# Minibinder variants against YhcF

The target was YhcF, a GntR-family DNA-binding transcriptional regulator from Actinomycetota.

Target sequence: MLLRLDDRDTAPLHEKIAAGLRRALAAGDLGVGERLPSARELGSSLGVNMHTVLRAYAQLADEGLVSMRRGRGVTVLAAGPDRAELHHRIRALVDEARRLGIEHEELVVMIEEAR

Starting binder: MELTEENGRPVAAELLRARRAHPRDRVALFVRIRRDGRRVAEPLSLSPRDATEEAAERAVRAALRLQ

A model of the two together, with the target as the first chain:
Amino acid sequence: MLLRLDDRDTAPLHEKIAAGLRRALAAGDLGVGERLPSARELGSSLGVNMHTVLRAYAQLADEGLVSMRRGRGVTVLAAGPDRAELHHRIRALVDEARRLGIEHEELVVMIEEAR
Amino acid sequence: MELTEENGRPVAAELLRARRAHPRDRVALFVRIRRDGRRVAEPLSLSPRDATEEAAERAVRAALRLQ
Repeated sequence: MLLRLDDRDTAPLHEKIAAGLRRALAAGDLGVGERLPSARELGSSLGVNMHTVLRAYAQLADEGLVSMRRGRGVTVLAAGPDRAELHHRIRALVDEARRLGIEHEELVVMIEEAR
Repeated sequence: MELTEENGRPVAAELLRARRAHPRDRVALFVRIRRDGRRVAEPLSLSPRDATEEAAERAVRAALRLQ
């Protein structure tokens, strides 16, 4: 997959990176469950500060398209906004279950019963 | 060795696109390599200077040795 930032585009670099990754997701070039390169590695390849890449990854995470987990890197959650919204709601559900002291296995049973 | 992305697209075609990019553009190539139908490395980010198949192979082999 090729990520190209058009120099003639006046948008901030972090926005160009995020937009390029959104296009790759929509085109099927990046699939759900795939890992992205580290912010350090991608920054080195693009010749941009790794914090610019982290900002782009954080923007995609806020949109529900990727997961940023400490120590786990960046992973694709959804190819578009409809699936991203579902993943966002699932994360909210998991967080609520944790606050209520509901174990992972119990939550799975609850989901199975709601089918 | 023919390098292909996990989706079956030739890395050589992506390298050609990277070499033809406007000189002032910033480019990175994400590479997921398969060998004998099996994934052999984590996704790599390659710069335009790795725009030849031989240079990409060297980068992939170097990354594999670090794992």

All structures and effects on binding were computed, not measured by experiment.

## The rim of the interface

The first variant put Arg38Glu/Glu42Arg into a loop of the starting binder. Arg38 had no stable target contact, and Glu42 grazed target Arg35. Predicted affinity following these mutations turned out lower. No reliable complex was modelled, but an arginine at position 42 may have repelled target Arg35.

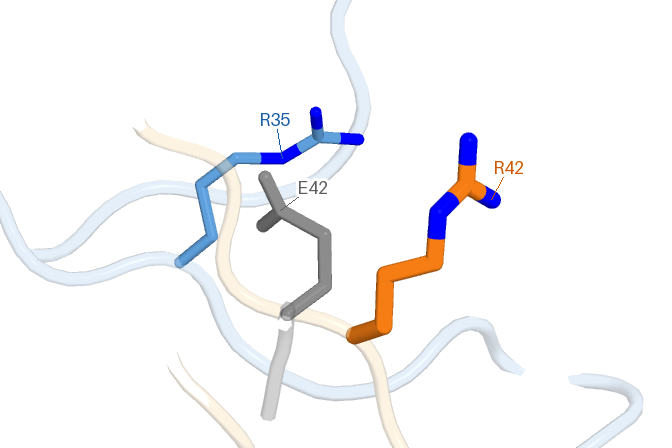
Glu42Arg near target Arg35, overlaid on the earlier design's pose, with the old side chain gray, the new one orange and target residues blue. These views use one predicted model apiece and draw its polar contacts as dashes; some don't hold up in repeat predictions, and the text doesn't count them.

Ala18Gly removed a methyl group in the binder's first helix that lightly touched target Leu2. Carrying it, the binder was impaired in predicted binding relative to the current lead. Its placement was uncertain; glycine may have loosened the helix as well as giving up the contact.

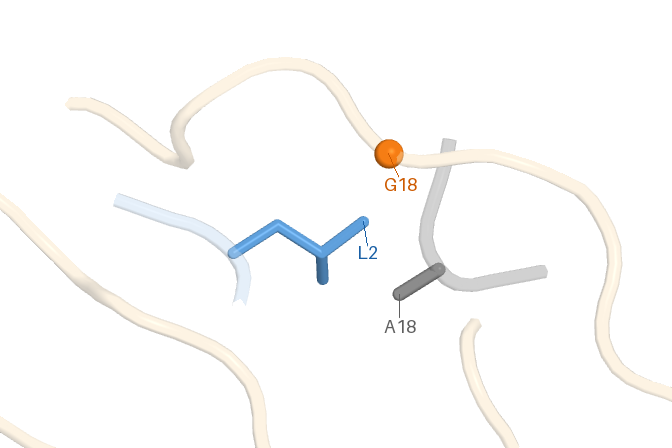
Ala18Gly near target Leu2, overlaid on the earlier design's pose.

Arg38Glu/Arg39Leu replaced two binder loop arginines, neither in lasting contact with the target. This mutant was expected to bind less avidly than the current lead. No dependable pose emerged, and the original contacts did not explain the loss.

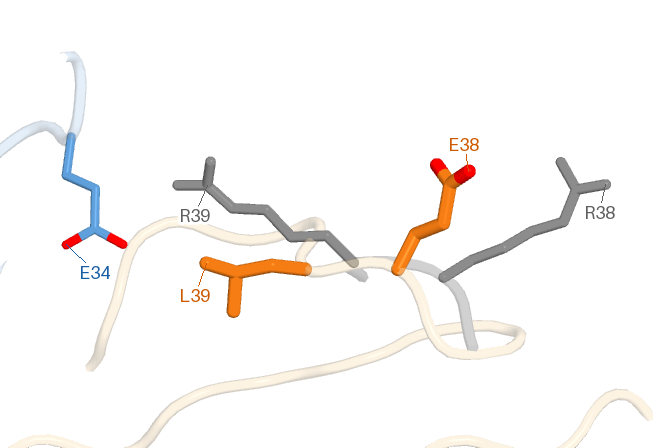
Arg38Glu/Arg39Leu with target Glu34, overlaid on the earlier design's pose.

Leu46Tyr enlarged a residue in the binder's second strand that brushed target Ser45. The prediction was that binding would be compromised. The variant could not be placed reliably, and so faint a contact offered little explanation.

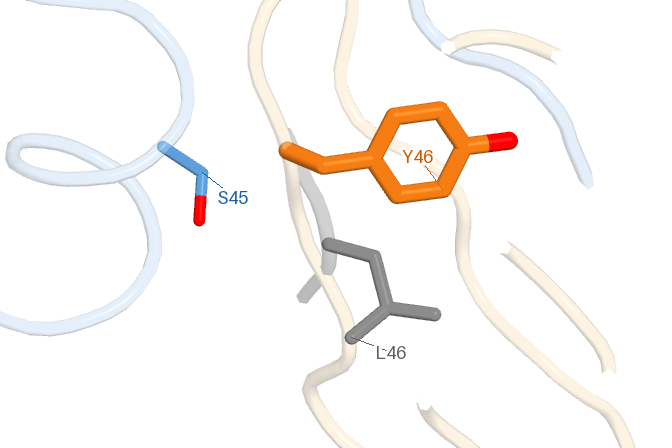
Binder Leu46Tyr beside target Ser45.

## The paired strands and their flanks

Arg26Gln altered the binder's first strand. Arg26 paired backbone to backbone with target Leu5, packed against target Leu5 and Val48, and hydrogen-bonded to the backbone of target Leu46 and Gly47. Computed affinity following the mutation was far lower, with no trustworthy pose. Glutamine, shorter and neutral, probably could not reproduce arginine's combination of packing and hydrogen bonding.

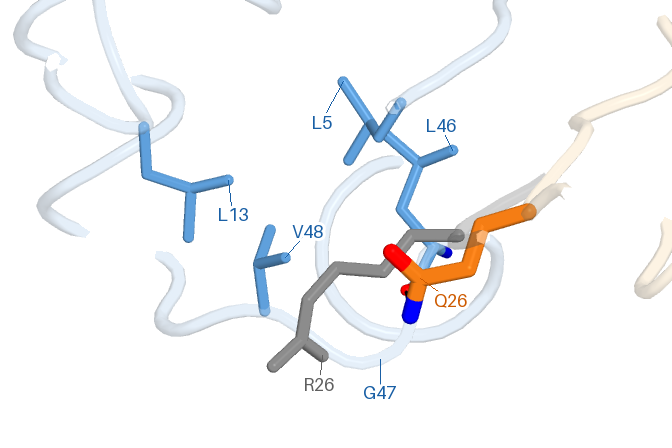
Arg26Gln among target Leu5, Leu13, Leu46, Gly47 and Val48.

Arg17Tyr/Ala28Met changed the binder's first helix and first strand. Arg17 rested on target Leu2, while Ala28 paired with the backbone of target Leu3 and packed against target Leu46. Carrying both mutations, the binder was greatly impaired in predicted binding. The bound arrangement was unresolved. Methionine may have been too large for the space alanine occupied, though the tyrosine could also have contributed.

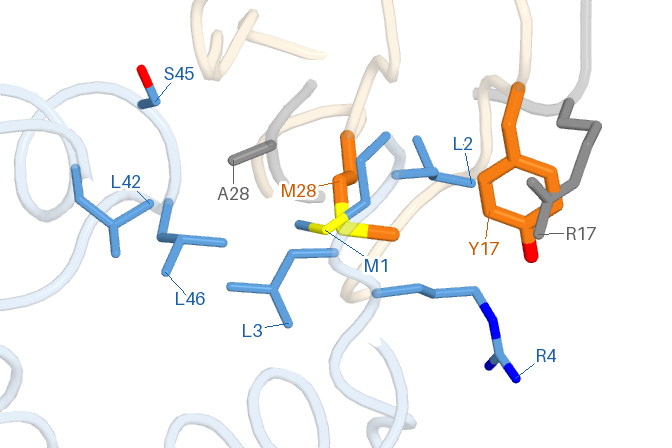
Arg17Tyr/Ala28Met overlaid on the earlier design's pose, with target residues including Leu2, Leu3 and Leu46.

Asn7Arg/Arg32Asn changed two binder loop positions. Asn7 grazed target Asp29; Arg32 hydrogen-bonded to that residue's backbone and packed against target Glu34, forming a salt bridge. The mutant was predicted to bind more avidly than the current lead, and replaced it. Arg7 had no persistent contact, and Asn32 only skimmed target Glu34 and Arg35. Elsewhere, binder Phe30 and Pro43 gained packing against target Leu36, and binder His22 against target Arg4, while binder Val27 lost target Leu2. The added packing may have outweighed the lost salt bridge, but neither mutation was tested alone.

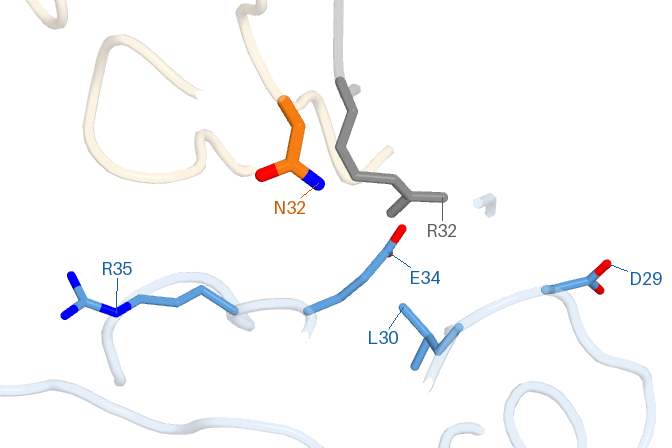
Arg32Asn with target Asp29, Leu30, Glu34 and Arg35.

Leu46Tyr was then made in the new lead, where binder Leu46 still brushed target Ser45. Modelling suggested that binding would be severely compromised. Tyrosine touched that serine just as lightly, binder Val27 regained target Leu2, and binder Ser45 gained a backbone hydrogen bond to target Ser45. These contacts did not account for the drop.

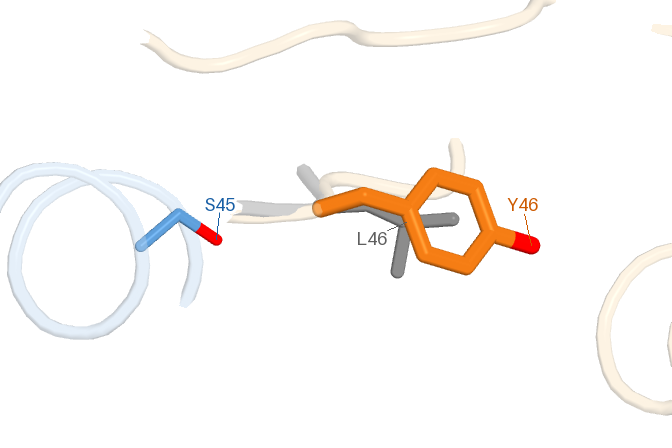
Binder Leu46Tyr next to target Ser45.

Asp25Ser/Val27Tyr flanked binder Arg26. The loop residue Asp25 packed along target Arg4, Leu5 and the like-charged Asp6, formed a salt bridge with Arg4 and hydrogen-bonded to the backbone of target Asp7. Val27 also leaned on target Arg4. Predicted affinity following these mutations turned out much lower. Ser25 retained only packing and a hydrogen bond with target Arg4, Tyr27 reached target Leu2 and Arg4, and binder Arg26 lost target Val48. The larger ring apparently could not make up for the aspartate's network, and may itself have been unfavorable.

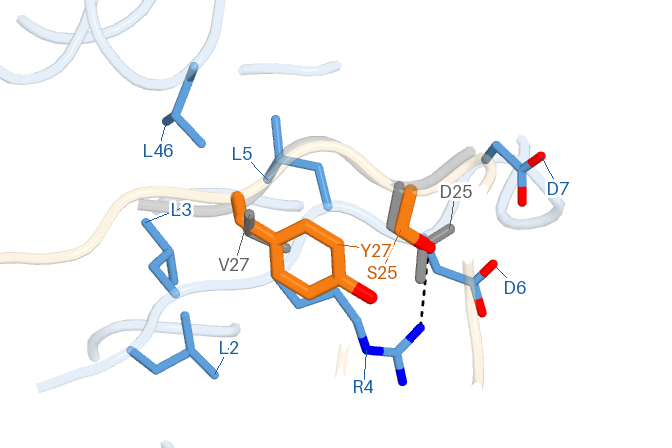
Asp25Ser/Val27Tyr along target Leu2 through Asp7, with target Leu46.

Asp25Asn/Ser45Val changed the same aspartate and a serine in the binder's second strand. That serine lay against target Pro37, Glu41 and Leu42, with a backbone hydrogen bond to Glu41 and another hydrogen bond to target Ser45. Carrying the pair, the binder was strongly impaired in computed binding, and no convincing complex formed. Likely costs were the loss of the charge facing target Arg4 and of the serine hydroxyl.

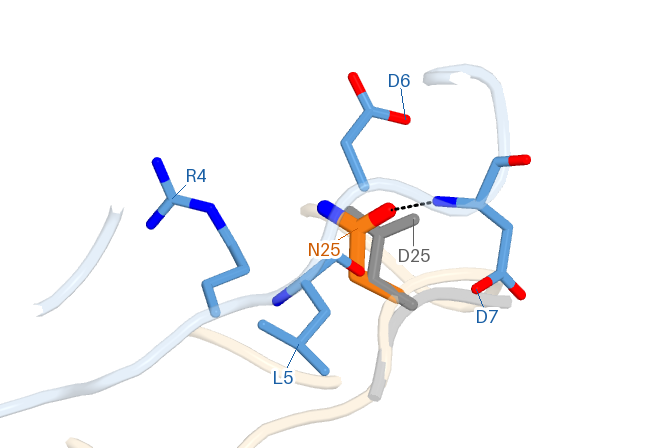
Asp25Asn with target Arg4, Leu5, Asp6 and Asp7.

Phe30Tyr/Leu44Glu involved both of these binder strands. Phe30 paired with the backbone of target Met1 and nestled among target Met1, Leu3, Leu21, Leu36, Pro37 and Leu42. Leu44 just reached target Pro37 and Glu41. The mutant was expected to bind far less avidly than the current lead. Its pose was uncertain, but burying a hydroxyl in a hydrophobic pocket and placing an acid near target Glu41 were both plausible penalties.

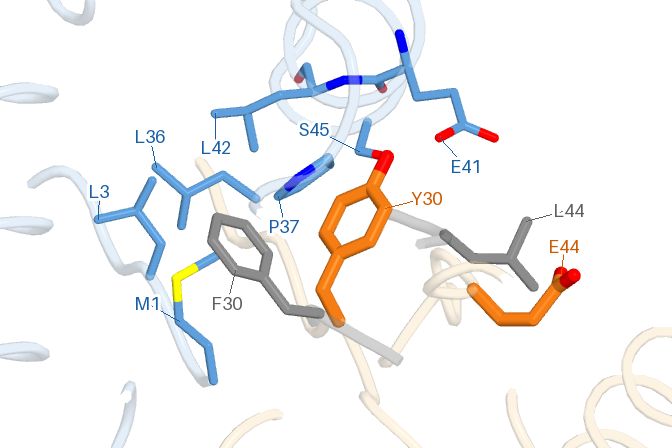
Phe30Tyr/Leu44Glu with target residues including Met1, Leu3, Leu36, Pro37 and Glu41.

## Around target Glu34, Arg35 and Glu41

Arg39Asn replaced a binder loop arginine that now lay against target Arg35 despite their shared charge. The model indicated that binding would probably be compromised. Asn39 still packed there. Binder Ala28, Phe30 and Asn32 gained contact with target Ser45, Leu30 and Glu34, respectively, but Phe30 lost target Leu3 and Leu42, and binder Ser45 also lost Leu42. Poorer seating in the hydrophobic pocket may have outweighed any relief of repulsion.

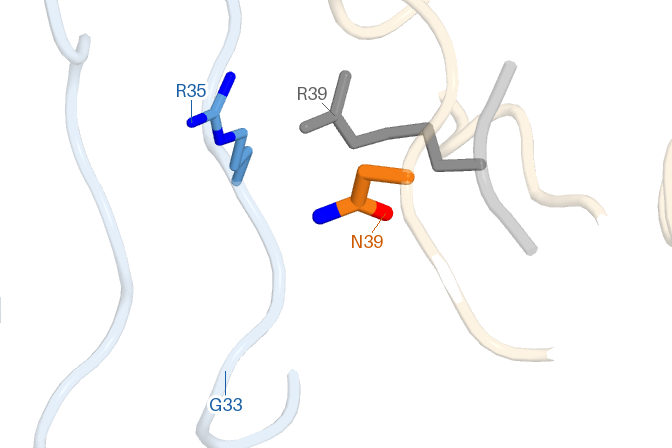
Arg39Asn with target Gly33 and Arg35.

Asn32Arg/Leu46Phe changed two lightly engaged binder residues: Asn32 beside target Glu34 and Arg35, and Leu46 beside target Ser45. Modelled affinity following the pair was lower. Arg32 recovered its packing and salt bridge with target Glu34, while Phe46 remained marginal. Binder Arg7 formed a salt bridge with target Asp29 and binder Val27 regained target Leu2, but binder His22 and Asp25 lost packing against target Arg4 and Asp6, respectively. Given the tyrosine results, an aromatic ring at binder position 46 may have contributed, although its effect was not isolated.

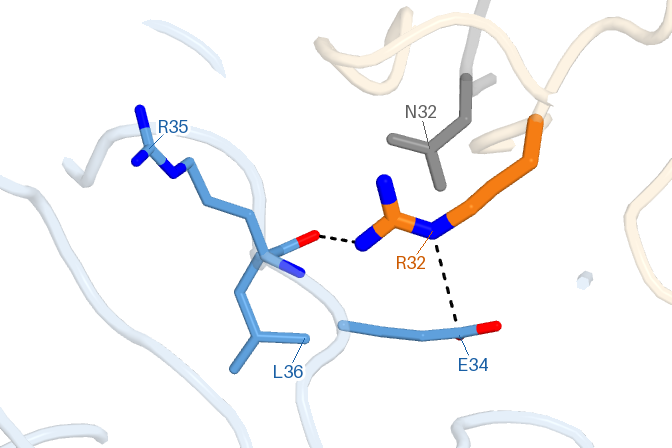
Asn32Arg with target Glu34, Arg35 and Leu36.

Ala59Arg lengthened a residue in the binder's second helix that had no regular target contact. Carrying it, the binder was greatly improved in predicted binding and became the current lead. Arg59 formed a salt bridge with target Glu41. The long, positive side chain probably reached an acid that alanine could not, adding an interaction without sacrificing one.

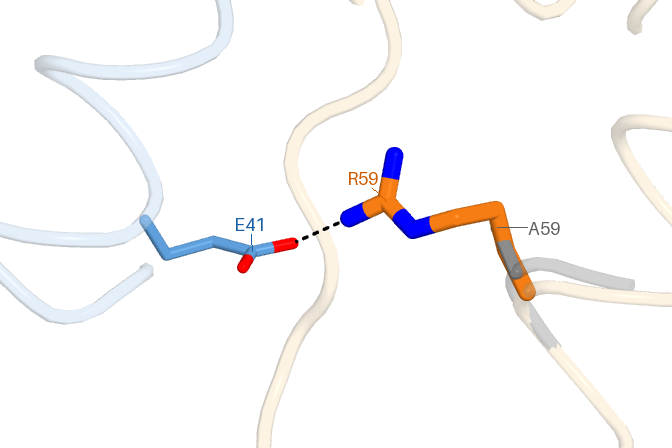
Ala59Arg with target Glu41.

## The binder's strand surface

Arg26Phe replaced the binder arginine that paired with target Leu5, packed against target Leu5, Leu13 and Val48, and hydrogen-bonded to the backbone of target Leu46 and Gly47. The mutant was predicted to bind much less avidly than the current lead, and gave no reliable pose. Phenylalanine's ring cannot donate those hydrogen bonds. Together with the glutamine result, this suggested that the site needed both reach and a charged, hydrogen-bonding tip.

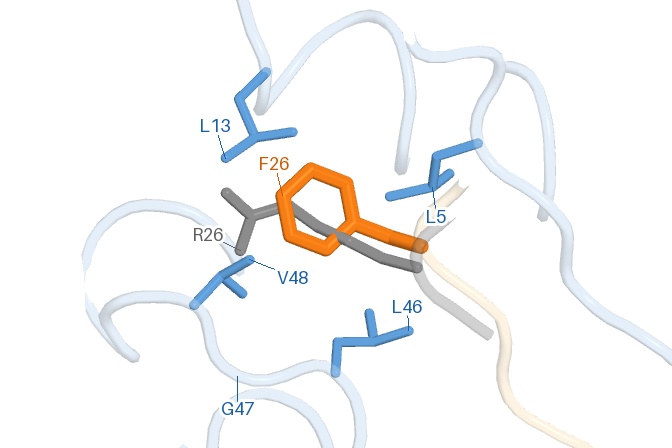
Arg26Phe among target Leu5, Leu13, Leu46, Gly47 and Val48.

Leu29Val/Ser45Gln shortened a first-strand residue resting on target Leu2 and enlarged the binder serine that contacted target Pro37, Glu41, Leu42 and Ser45. The prediction was that binding would be heavily compromised. Val29 only grazed target Met1 and Leu2. Gln45 kept the serine's contacts except for target Leu42 and the backbone hydrogen bond to Glu41. Binder Ala18, His22 and Asp25 lost packing against target Leu2, Arg4 and Asp6, respectively, while binder Arg7 gained target Gly28 and binder Glu6 neared the like-charged target Glu34. Together, the mutations may have eased the binder away from the target's N-terminal strand.

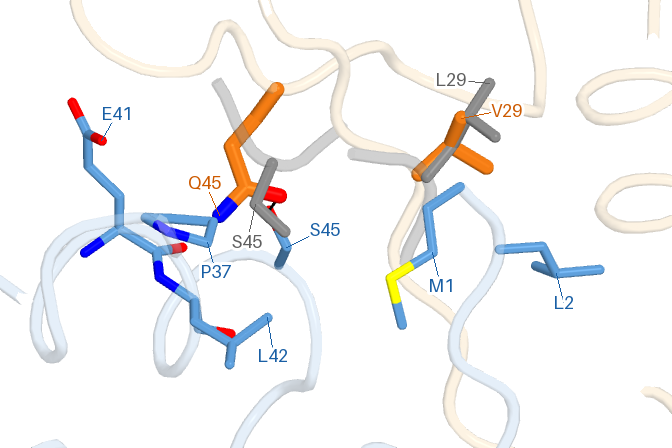
Leu29Val/Ser45Gln with target Met1, Leu2, Pro37, Glu41, Leu42 and Ser45.

## The whole interface

The best design carried Asn7Arg/Arg32Asn/Ala59Arg and was predicted to bind far better than the starting binder, with a confidently modelled interface.

Final binder: MELTEERGRPVAAELLRARRAHPRDRVALFVNIRRDGRRVAEPLSLSPRDATEEAAERRVRAALRLQ

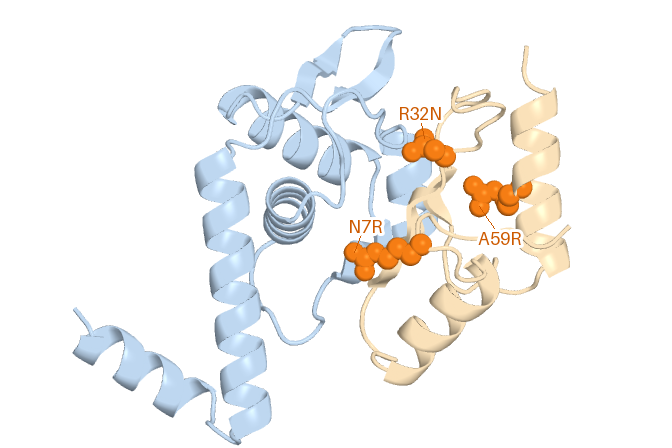
The final complex, with the target pale blue, the binder pale orange and the side chains of Asn7Arg/Arg32Asn/Ala59Arg as orange spheres.

The predictions favored a binder strand whose positions 26, 28 and 30 paired with the backbone of target Leu5, Leu3 and Met1. Around it, they favored an acid at 25 for target Arg4, arginine at 26 for the backbone of target Leu46 and Gly47, a small residue at 28, leucine at 29 against target Leu2, and phenylalanine at 30 in the hydrophobic pocket. Near target Glu41, they favored a small hydrogen-bonding residue at binder position 45 and arginine at 59. Of these preferences, only those at 26 and 59 rested on single mutations, and the gain from binder Arg7 and Asn32 was seen only as a pair.

The predictions argued against aromatic rings at binder position 46, glycine at 18, and replacing binder Arg26 or Arg39. Even positions with little target contact were not free to change.